Fitting a nanobody to an SGNH/GDSL hydrolase

A glycine, with no side chain to shield its backbone, lay in a loop of the target, an SGNH/GDSL hydrolase family protein. The starting nanobody was modelled against that loop and the helices nearby. Every structure and binding outcome here came from computation, and none was measured.

The target sequence: MIYTALGDSITFGENATSPAKAYPQLVVSSLNAANSRKVRGFVLARPGWSSHELLDAVLWQDSSMIHLSDVVSVWIGGVDLASTAISSLLTGKLQPDERLLSSYRANLNGILQQVRHLSRANLVCCTQYNPFPNSAAAGEWIGRLNRVTREVAVRHGAKVAPAHQWFEGRQAELIAGYKTGRLQDVLSGSLPIHPNNLGHRAIAEGLAPYIHPAPKPVKRHSVKRHSLKRHKR

The starting nanobody: QVQLAESGGGLVQPGGSLRLSCSASGGFGDIVLAGWYRQAPGKQRELVASILIDDGSVTNYADSVKGRFTISRDNVEKRVYLEMNNLKPEDTAVYYCNALDWSGGYWGQGTQVTVSS

Computed backbone of the complex, before any changes:
Amino acid sequence: MIYTALGDSITFGENATSPAKAYPQLVVSSLNAANSRKVRGFVLARPGWSSHELLDAVLWQDSSMIHLSDVVSVWIGGVDLASTAISSLLTGKLQPDERLLSSYRANLNGILQQVRHLSRANLVCCTQYNPFPNSAAAGEWIGRLNRVTREVAVRHGAKVAPAHQWFEGRQAELIAGYKTGRLQDVLSGSLPIHPNNLGHRAIAEGLAPYIHPAPKPVKRHSVKRHSLKRHKR
Amino acid sequence: QVQLAESGGGLVQPGGSLRLSCSASGGFGDIVLAGWYRQAPGKQRELVASILIDDGSVTNYADSVKGRFTISRDNVEKRVYLEMNNLKPEDTAVYYCNALDWSGGYWGQGTQVTVSS
Repeated sequence: MIYTALGDSITFGENATSPAKAYPQLVVSSLNAANSRKVRGFVLARPGWSSHELLDAVLWQDSSMIHLSDVVSVWIGGVDLASTAISSLLTGKLQPDERLLSSYRANLNGILQQVRHLSRANLVCCTQYNPFPNSAAAGEWIGRLNRVTREVAVRHGAKVAPAHQWFEGRQAELIAGYKTGRLQDVLSGSLPIHPNNLGHRAIAEGLAPYIHPAPKPVKRHSVKRHSLKRHKR
Repeated sequence: QVQLAESGGGLVQPGGSLRLSCSASGGFGDIVLAGWYRQAPGKQRELVASILIDDGSVTNYADSVKGRFTISRDNVEKRVYLEMNNLKPEDTAVYYCNALDWSGGYWGQGTQVTVSS
């Protein structure tokens, strides 16, 4: 089985102490330990990628790992929110940006369309956790992003892995450099938004159940992976 | 990795002015937020001013420096400045440049500002 993880700094493994401690490799190791099937993992991610940069990568960079993939996970969108969040912090004004959410929707839709075009892989979209649980504004922006993620995922028959739930109530334990959980923590000269090693482990534990190949084609009686036509009427 | 270098510190009389400059190496346009911090002897490092690199009109100042200090950026030269006017003995500190990108936060080595008669 080939698993490819698409994303940004979180998928790249920022604040994991080595690549072996980042969630994509932890998922691979967990699945290999649990069964006799060999799992190989690939990562297409870079720190600082928004949904736009990930779409460009999937469209124009080497996508040979996607062609070979049995399962693809997508974790993106945190960077898309960052400029609005920082501007709100500096000005003291909440400025929701519907154009930002519309752009995120279009880019995520394009990413999933391209993965569907390139492969028969199962698709998994991850929601975003809230790194600032003591900021109501951060909670609202993350909630809106996650609604878009769920809506686009449903359109493409993708599963939704609820990463926001894995972190809820545990941000101080799971986030590198966590201080007060308020947006103002950024003004201390650090960016406390990435999972630490325990955070990557929590992601891998929650995500692993979603990482499986599509069911093999069967006649018309497959109940989990087939279209509305599984029981021709 | 970003490398930061401060300049423009020195000795000045009360009421005088200084301009601090911070240069950054590395990838162009990867810096999201930059700022100036200061640390006086025996005190904790404190924020002086911050600037959003994408929009240099988006700034923040400590209350103790509002109206006297101005942070700005030069996108062509990749520099961030702190104009310090009407300096007071209480402004005496080591001043540090800080920059944030998506990989972390980076600090300069600091420049001494001393305000005394």

Numbering runs sequentially along each chain, without an antibody scheme. The glycine was the target's Gly189, whose backbone formed hydrogen bonds with the binder's Tyr37 and Asn98. Binder residues in and around CDR1 and CDR2 covered the target's helical Ile86 and Leu90, while Trp102 of CDR3 lay between target loops and a helix. Each variant was made from the best design so far, the incumbent.

When glutamine was introduced in place of Thr59 in CDR2, predicted binding was greatly weakened. Threonine had only grazed the target's Leu90, and the variant could not be placed on the target with confidence. So light a contact did not explain the loss.

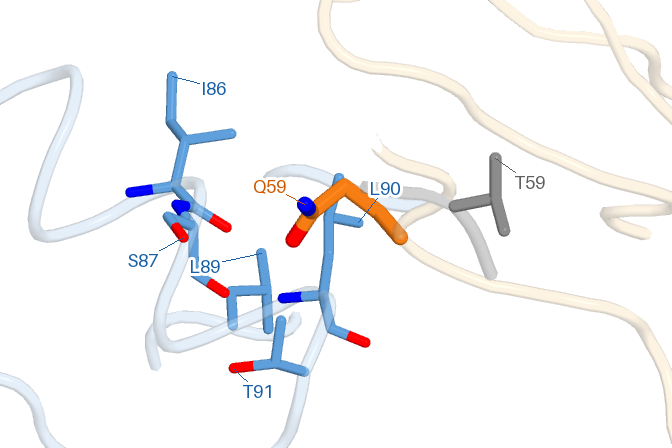
Glutamine in place of Thr59, laid onto the earlier pose near target Leu90, with the old side chain gray, the new one orange and target residues blue. Here and below, any dashes link polar atoms that lie close in one sampled model; the text follows the consensus of the predictions, so the two can differ.

With threonine in place of Gly105 in CDR3, modelled binding was weaker than for the incumbent. Glycine had brushed the target's Gly189, whereas threonine yielded no reliable binding orientation. A branched side chain may have been awkward so near the target's loop. The starting design stayed.

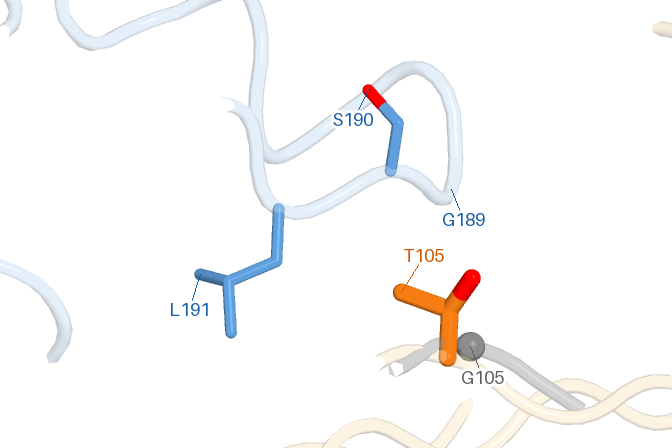
Threonine in place of Gly105, beside target Gly189, Ser190 and Leu191.

The binder with methionine in place of Trp102 and arginine in place of Ser103, both in CDR3, was a stronger predicted hit than the incumbent. Methionine kept tryptophan's contacts with the target's Gly48, Val79 and Ala82, gave up Pro47, Leu191 and Ile193, and hydrogen-bonded through its backbone to His194. Arginine settled against the target's Glu14 and Pro47, which serine had hardly reached, and its length and positive charge plausibly suited that acidic spot. Elsewhere, binder Val32 gained target Ile86 and binder Leu52 gained Ser87, while binder Leu33 lost Leu90. Both mutations were kept, though neither could be credited alone.

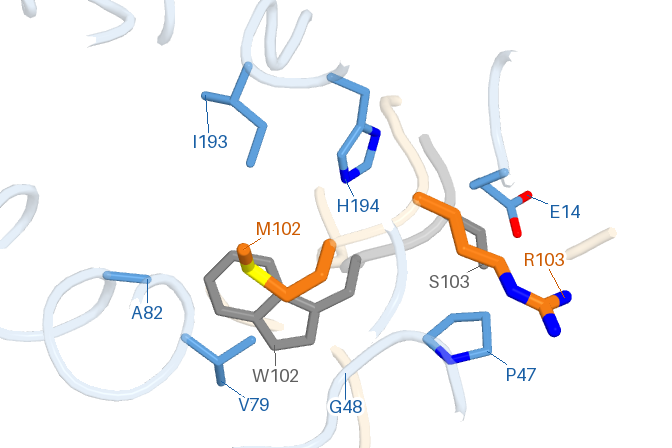
Methionine in place of Trp102 and arginine in place of Ser103, with target Glu14, Pro47, Val79 and His194.

Relative to the incumbent, a variant with lysine in place of Asp30 in CDR1 was predicted to bind better. Aspartate had made no lasting contact, while lysine just reached the target's Gly48 and Glu53. Exchanging a negative charge for a positive one near a glutamate may have helped even without close packing. Lys30 was carried forward.

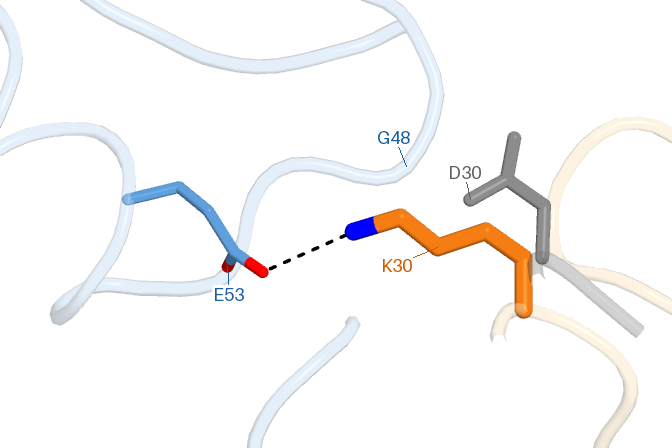
Lysine in place of Asp30, near target Gly48 and Glu53.

In terms of predicted binding, leucine in place of Val32 in CDR1 and phenylalanine in place of Met102 made the binder superior to the incumbent. Leucine met the target's Ala82 and Ile86, as valine had by then. Phenylalanine retained the target's Gly48, Val79, Ala82 and His194, but lacked an Ile193 contact that methionine showed in the incumbent. With no new partners to explain the gain, the larger nonpolar side chains perhaps filled the same space better. Both were kept.

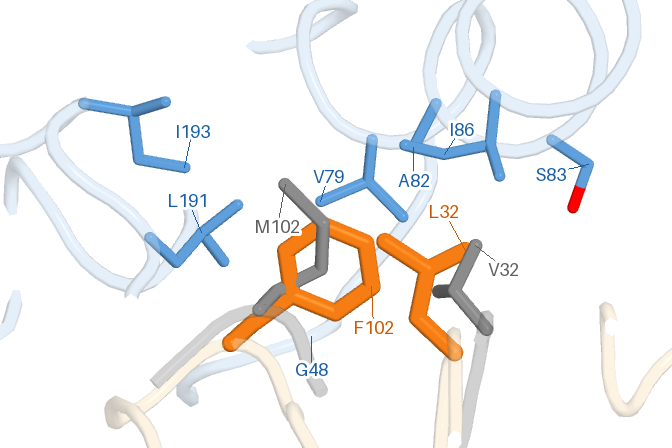
Leucine in place of Val32 and phenylalanine in place of Met102, with target Gly48, Val79, Ala82 and Ile86.

When tyrosine was introduced in place of Ser50 in CDR2, along with serine in place of Asn98 in CDR3, computed binding fell sharply. Tyrosine rested on the target's Leu187, where Ser50 had only skimmed Leu90 and Leu187. The shorter Ser98, however, lost asparagine's hydrogen bond and packing with target Gly189. Binder Leu100 shifted from Gly189 to Leu191, and binder Leu32 lost Ala82. A loosened hold on the glycine was a plausible cause, though tyrosine's bulk could also have mattered. Neither mutation was kept.

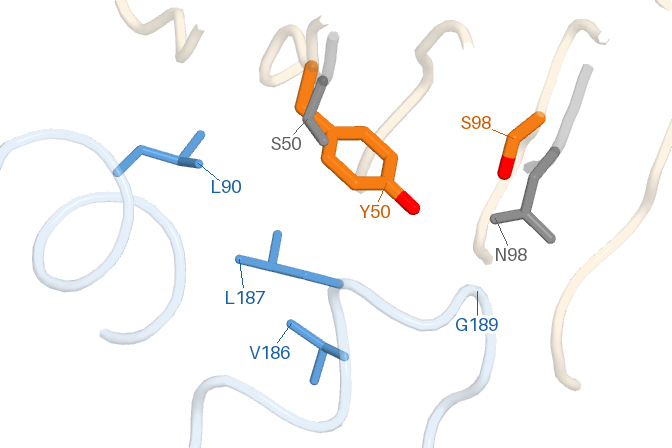
Tyrosine in place of Ser50 and serine in place of Asn98, with target Leu90, Leu187 and Gly189.

With aspartate in place of Phe102, predicted binding was far weaker than for the incumbent. Aspartate kept the target's Gly48, Val79 and His194, traded Ala82 for Pro47, and added a hydrogen bond to the Gly48 backbone. Binder Lys30 even formed a salt bridge with target Glu53. These polar gains presumably could not repay the cost of replacing a ring with a charge against a largely nonpolar surface, and phenylalanine stayed.

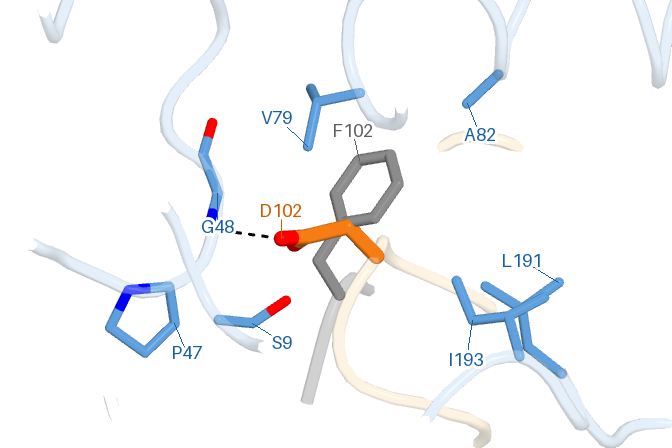
Aspartate in place of Phe102, among target Pro47, Gly48, Val79 and Ala82.

The binder with proline in place of Gly56 in CDR2 and alanine in place of Gly105 was a stronger computed hit than the incumbent. Position 56 had no stable target contact before or after. Alanine lightly touched the target's Ser190 as well as Gly189, which glycine had already brushed. Elsewhere the binder's Tyr37, Ser50 and Phe102 gained packing against the target's Gly189, Leu90 and Ile193, respectively. Replacing flexible glycines may have steadied the loops, with alanine small enough to fit where threonine had fared poorly. The pair was carried forward, their separate effects unknown.

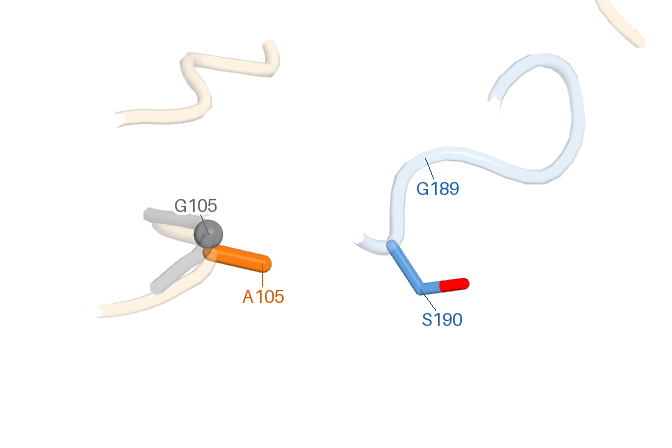
Alanine in place of Gly105, beside target Gly189 and Ser190.

Relative to the incumbent, a variant with valine in place of Leu32 and tyrosine in place of Phe102 was expected to bind far worse. Valine held the target's Ile86 but lost Ala82, tyrosine kept phenylalanine's partners except Ile193, and binder Ser50 slipped off target Leu90. A shorter side chain and an added hydroxyl could each have impaired nonpolar packing. Both were dropped.

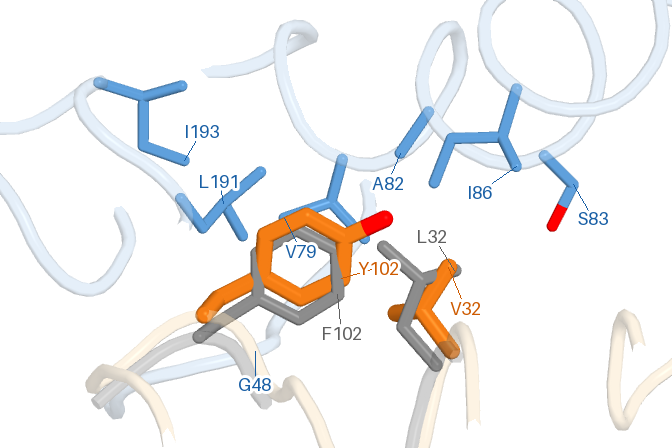
Valine in place of Leu32 and tyrosine in place of Phe102, with target Val79, Ala82, Ile86 and Ile193.

In terms of modelled binding, valine in place of Leu32 and tryptophan in place of Phe102 made the binder far inferior to the incumbent. Tryptophan added the target's Pro47 and Leu191 to phenylalanine's contacts, but valine lost Ala82 and scarcely reached Ile86. Binder Ser50 again lost target Leu90. The broader ring apparently did not make up for thinner packing along the helix, and the incumbent stood.

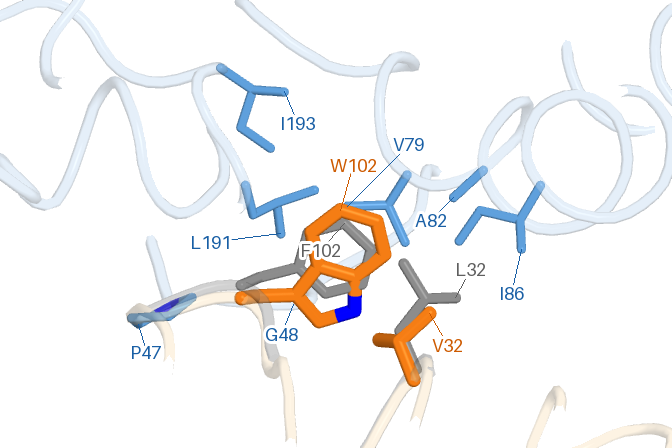
Valine in place of Leu32 and tryptophan in place of Phe102, with target Pro47, Ala82, Ile86 and Leu191.

When isoleucine was introduced in place of Leu32, with leucine in place of Asp101 in CDR3, predicted binding was weakened. Isoleucine kept the target's Ile86 but not Ala82, and position 101 only grazed target Leu191 either way. The binder's Tyr37 and Ser50 lost their packing against Gly189 and Leu90. Branching close to the backbone may have suited position 32 less well, although the lost charge at 101 could have contributed. Neither was kept.

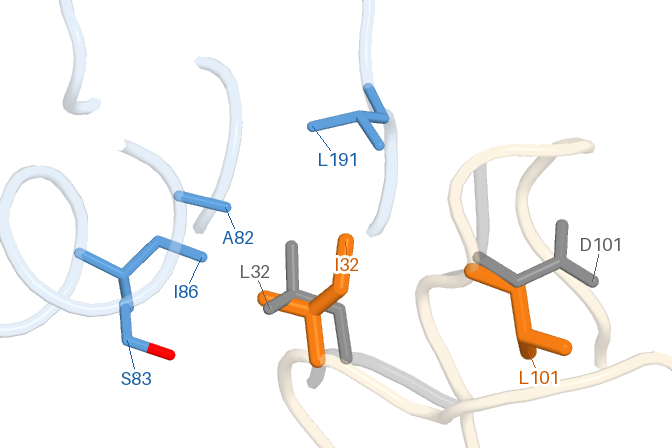
Isoleucine in place of Leu32 and leucine in place of Asp101, with target Ala82, Ile86 and Leu191.

With glycine in place of Leu33 in CDR1 and tryptophan in place of Phe102, computed binding was far weaker than for the incumbent. Leucine had covered the target's Ile86, and phenylalanine the patch around Val79, but the variant had no dependable placement and was discarded. Glycine may have removed both a hydrophobic contact and support for CDR1, though its effect was not isolated.

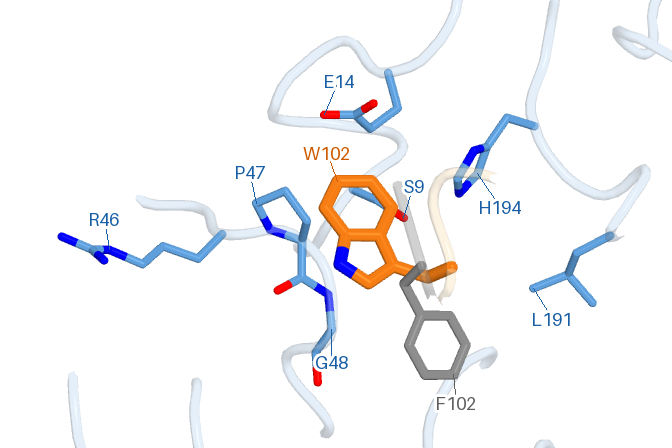
Tryptophan in place of Phe102, laid onto the earlier pose near target Pro47, Gly48, Leu191 and His194.

The binder with phenylalanine in place of Asp54 in CDR2 and aspartate in place of Asn98 was a far weaker predicted hit than the incumbent. Asp54 had only skimmed the target's Ser83, whereas Asn98 had hydrogen-bonded to the Gly189 backbone. No trustworthy arrangement emerged, and the pair was dropped. Aspartate lacks asparagine's hydrogen-bond donor, which offered one explanation, but the new phenylalanine could not be ruled out.

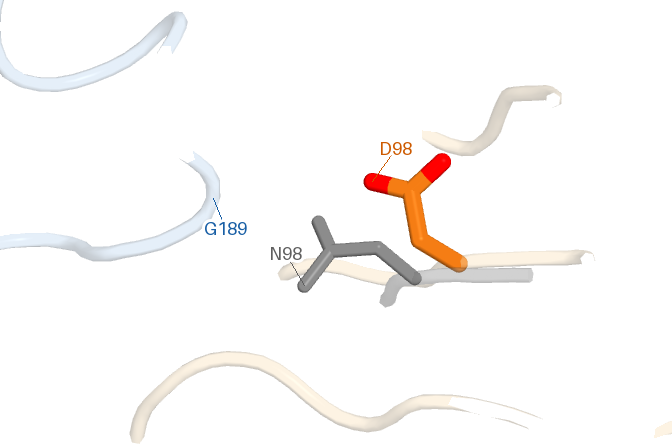
Aspartate in place of Asn98, beside target Gly189.

Relative to the incumbent, tryptophan alone in place of Phe102 was predicted to bind worse. It kept all of phenylalanine's partners and added target Pro47, yet the binder's Leu32, Ser50 and Leu52 lost the target's Ala82, Leu90 and Ser87, respectively. The larger ring may have nudged the binder off the helix, and it was not kept. The drop was smaller than when Val32 or Gly33 accompanied it, suggesting that both leucines mattered.

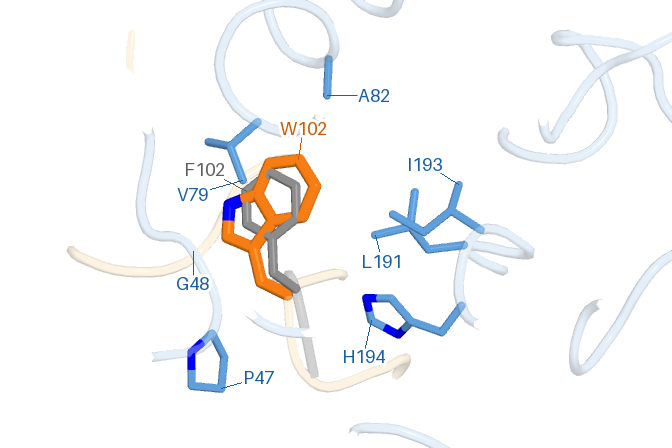
Tryptophan in place of Phe102, among target Pro47, Gly48, Val79, Ala82 and Ile193.

The best design overall carried Lys30, Leu32, Pro56, Phe102, Arg103 and Ala105. It was predicted to bind far better than the starting nanobody, through a confidently modelled interface.

The final nanobody: QVQLAESGGGLVQPGGSLRLSCSASGGFGKILLAGWYRQAPGKQRELVASILIDDPSVTNYADSVKGRFTISRDNVEKRVYLEMNNLKPEDTAVYYCNALDFRGAYWGQGTQVTVSS

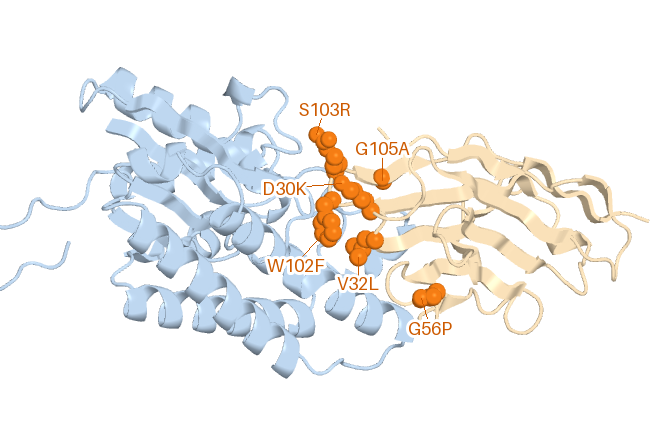
The whole final complex, with the target pale blue, the binder pale orange and side chains that differ from the start as orange spheres.

The predictions favored a binder that held the backbone of the target's Gly189 loop through hydrogen bonds from Tyr37 and Asn98, with Leu47, Leu100 and Trp107 packed alongside. Against the target helix from Ala82 to Leu90, they favored leucines at binder positions 32 and 33, accompanied by Ser50, Leu52, Val58 and Asn60. Position 102 fared best as phenylalanine, nonpolar and less bulky than tryptophan. Positive side chains at 30 and 103 appeared to suit the target's Glu53 and Glu14, and proline at 56 with alanine at 105 helped as a pair.

The predictions disfavored aspartate or tryptophan at 102, threonine at 105 and glutamine at 59, along with every combination that replaced Leu32, Leu33 or Asn98. Extra contacts at one position tended not to pay when packing along the target's helix was lost.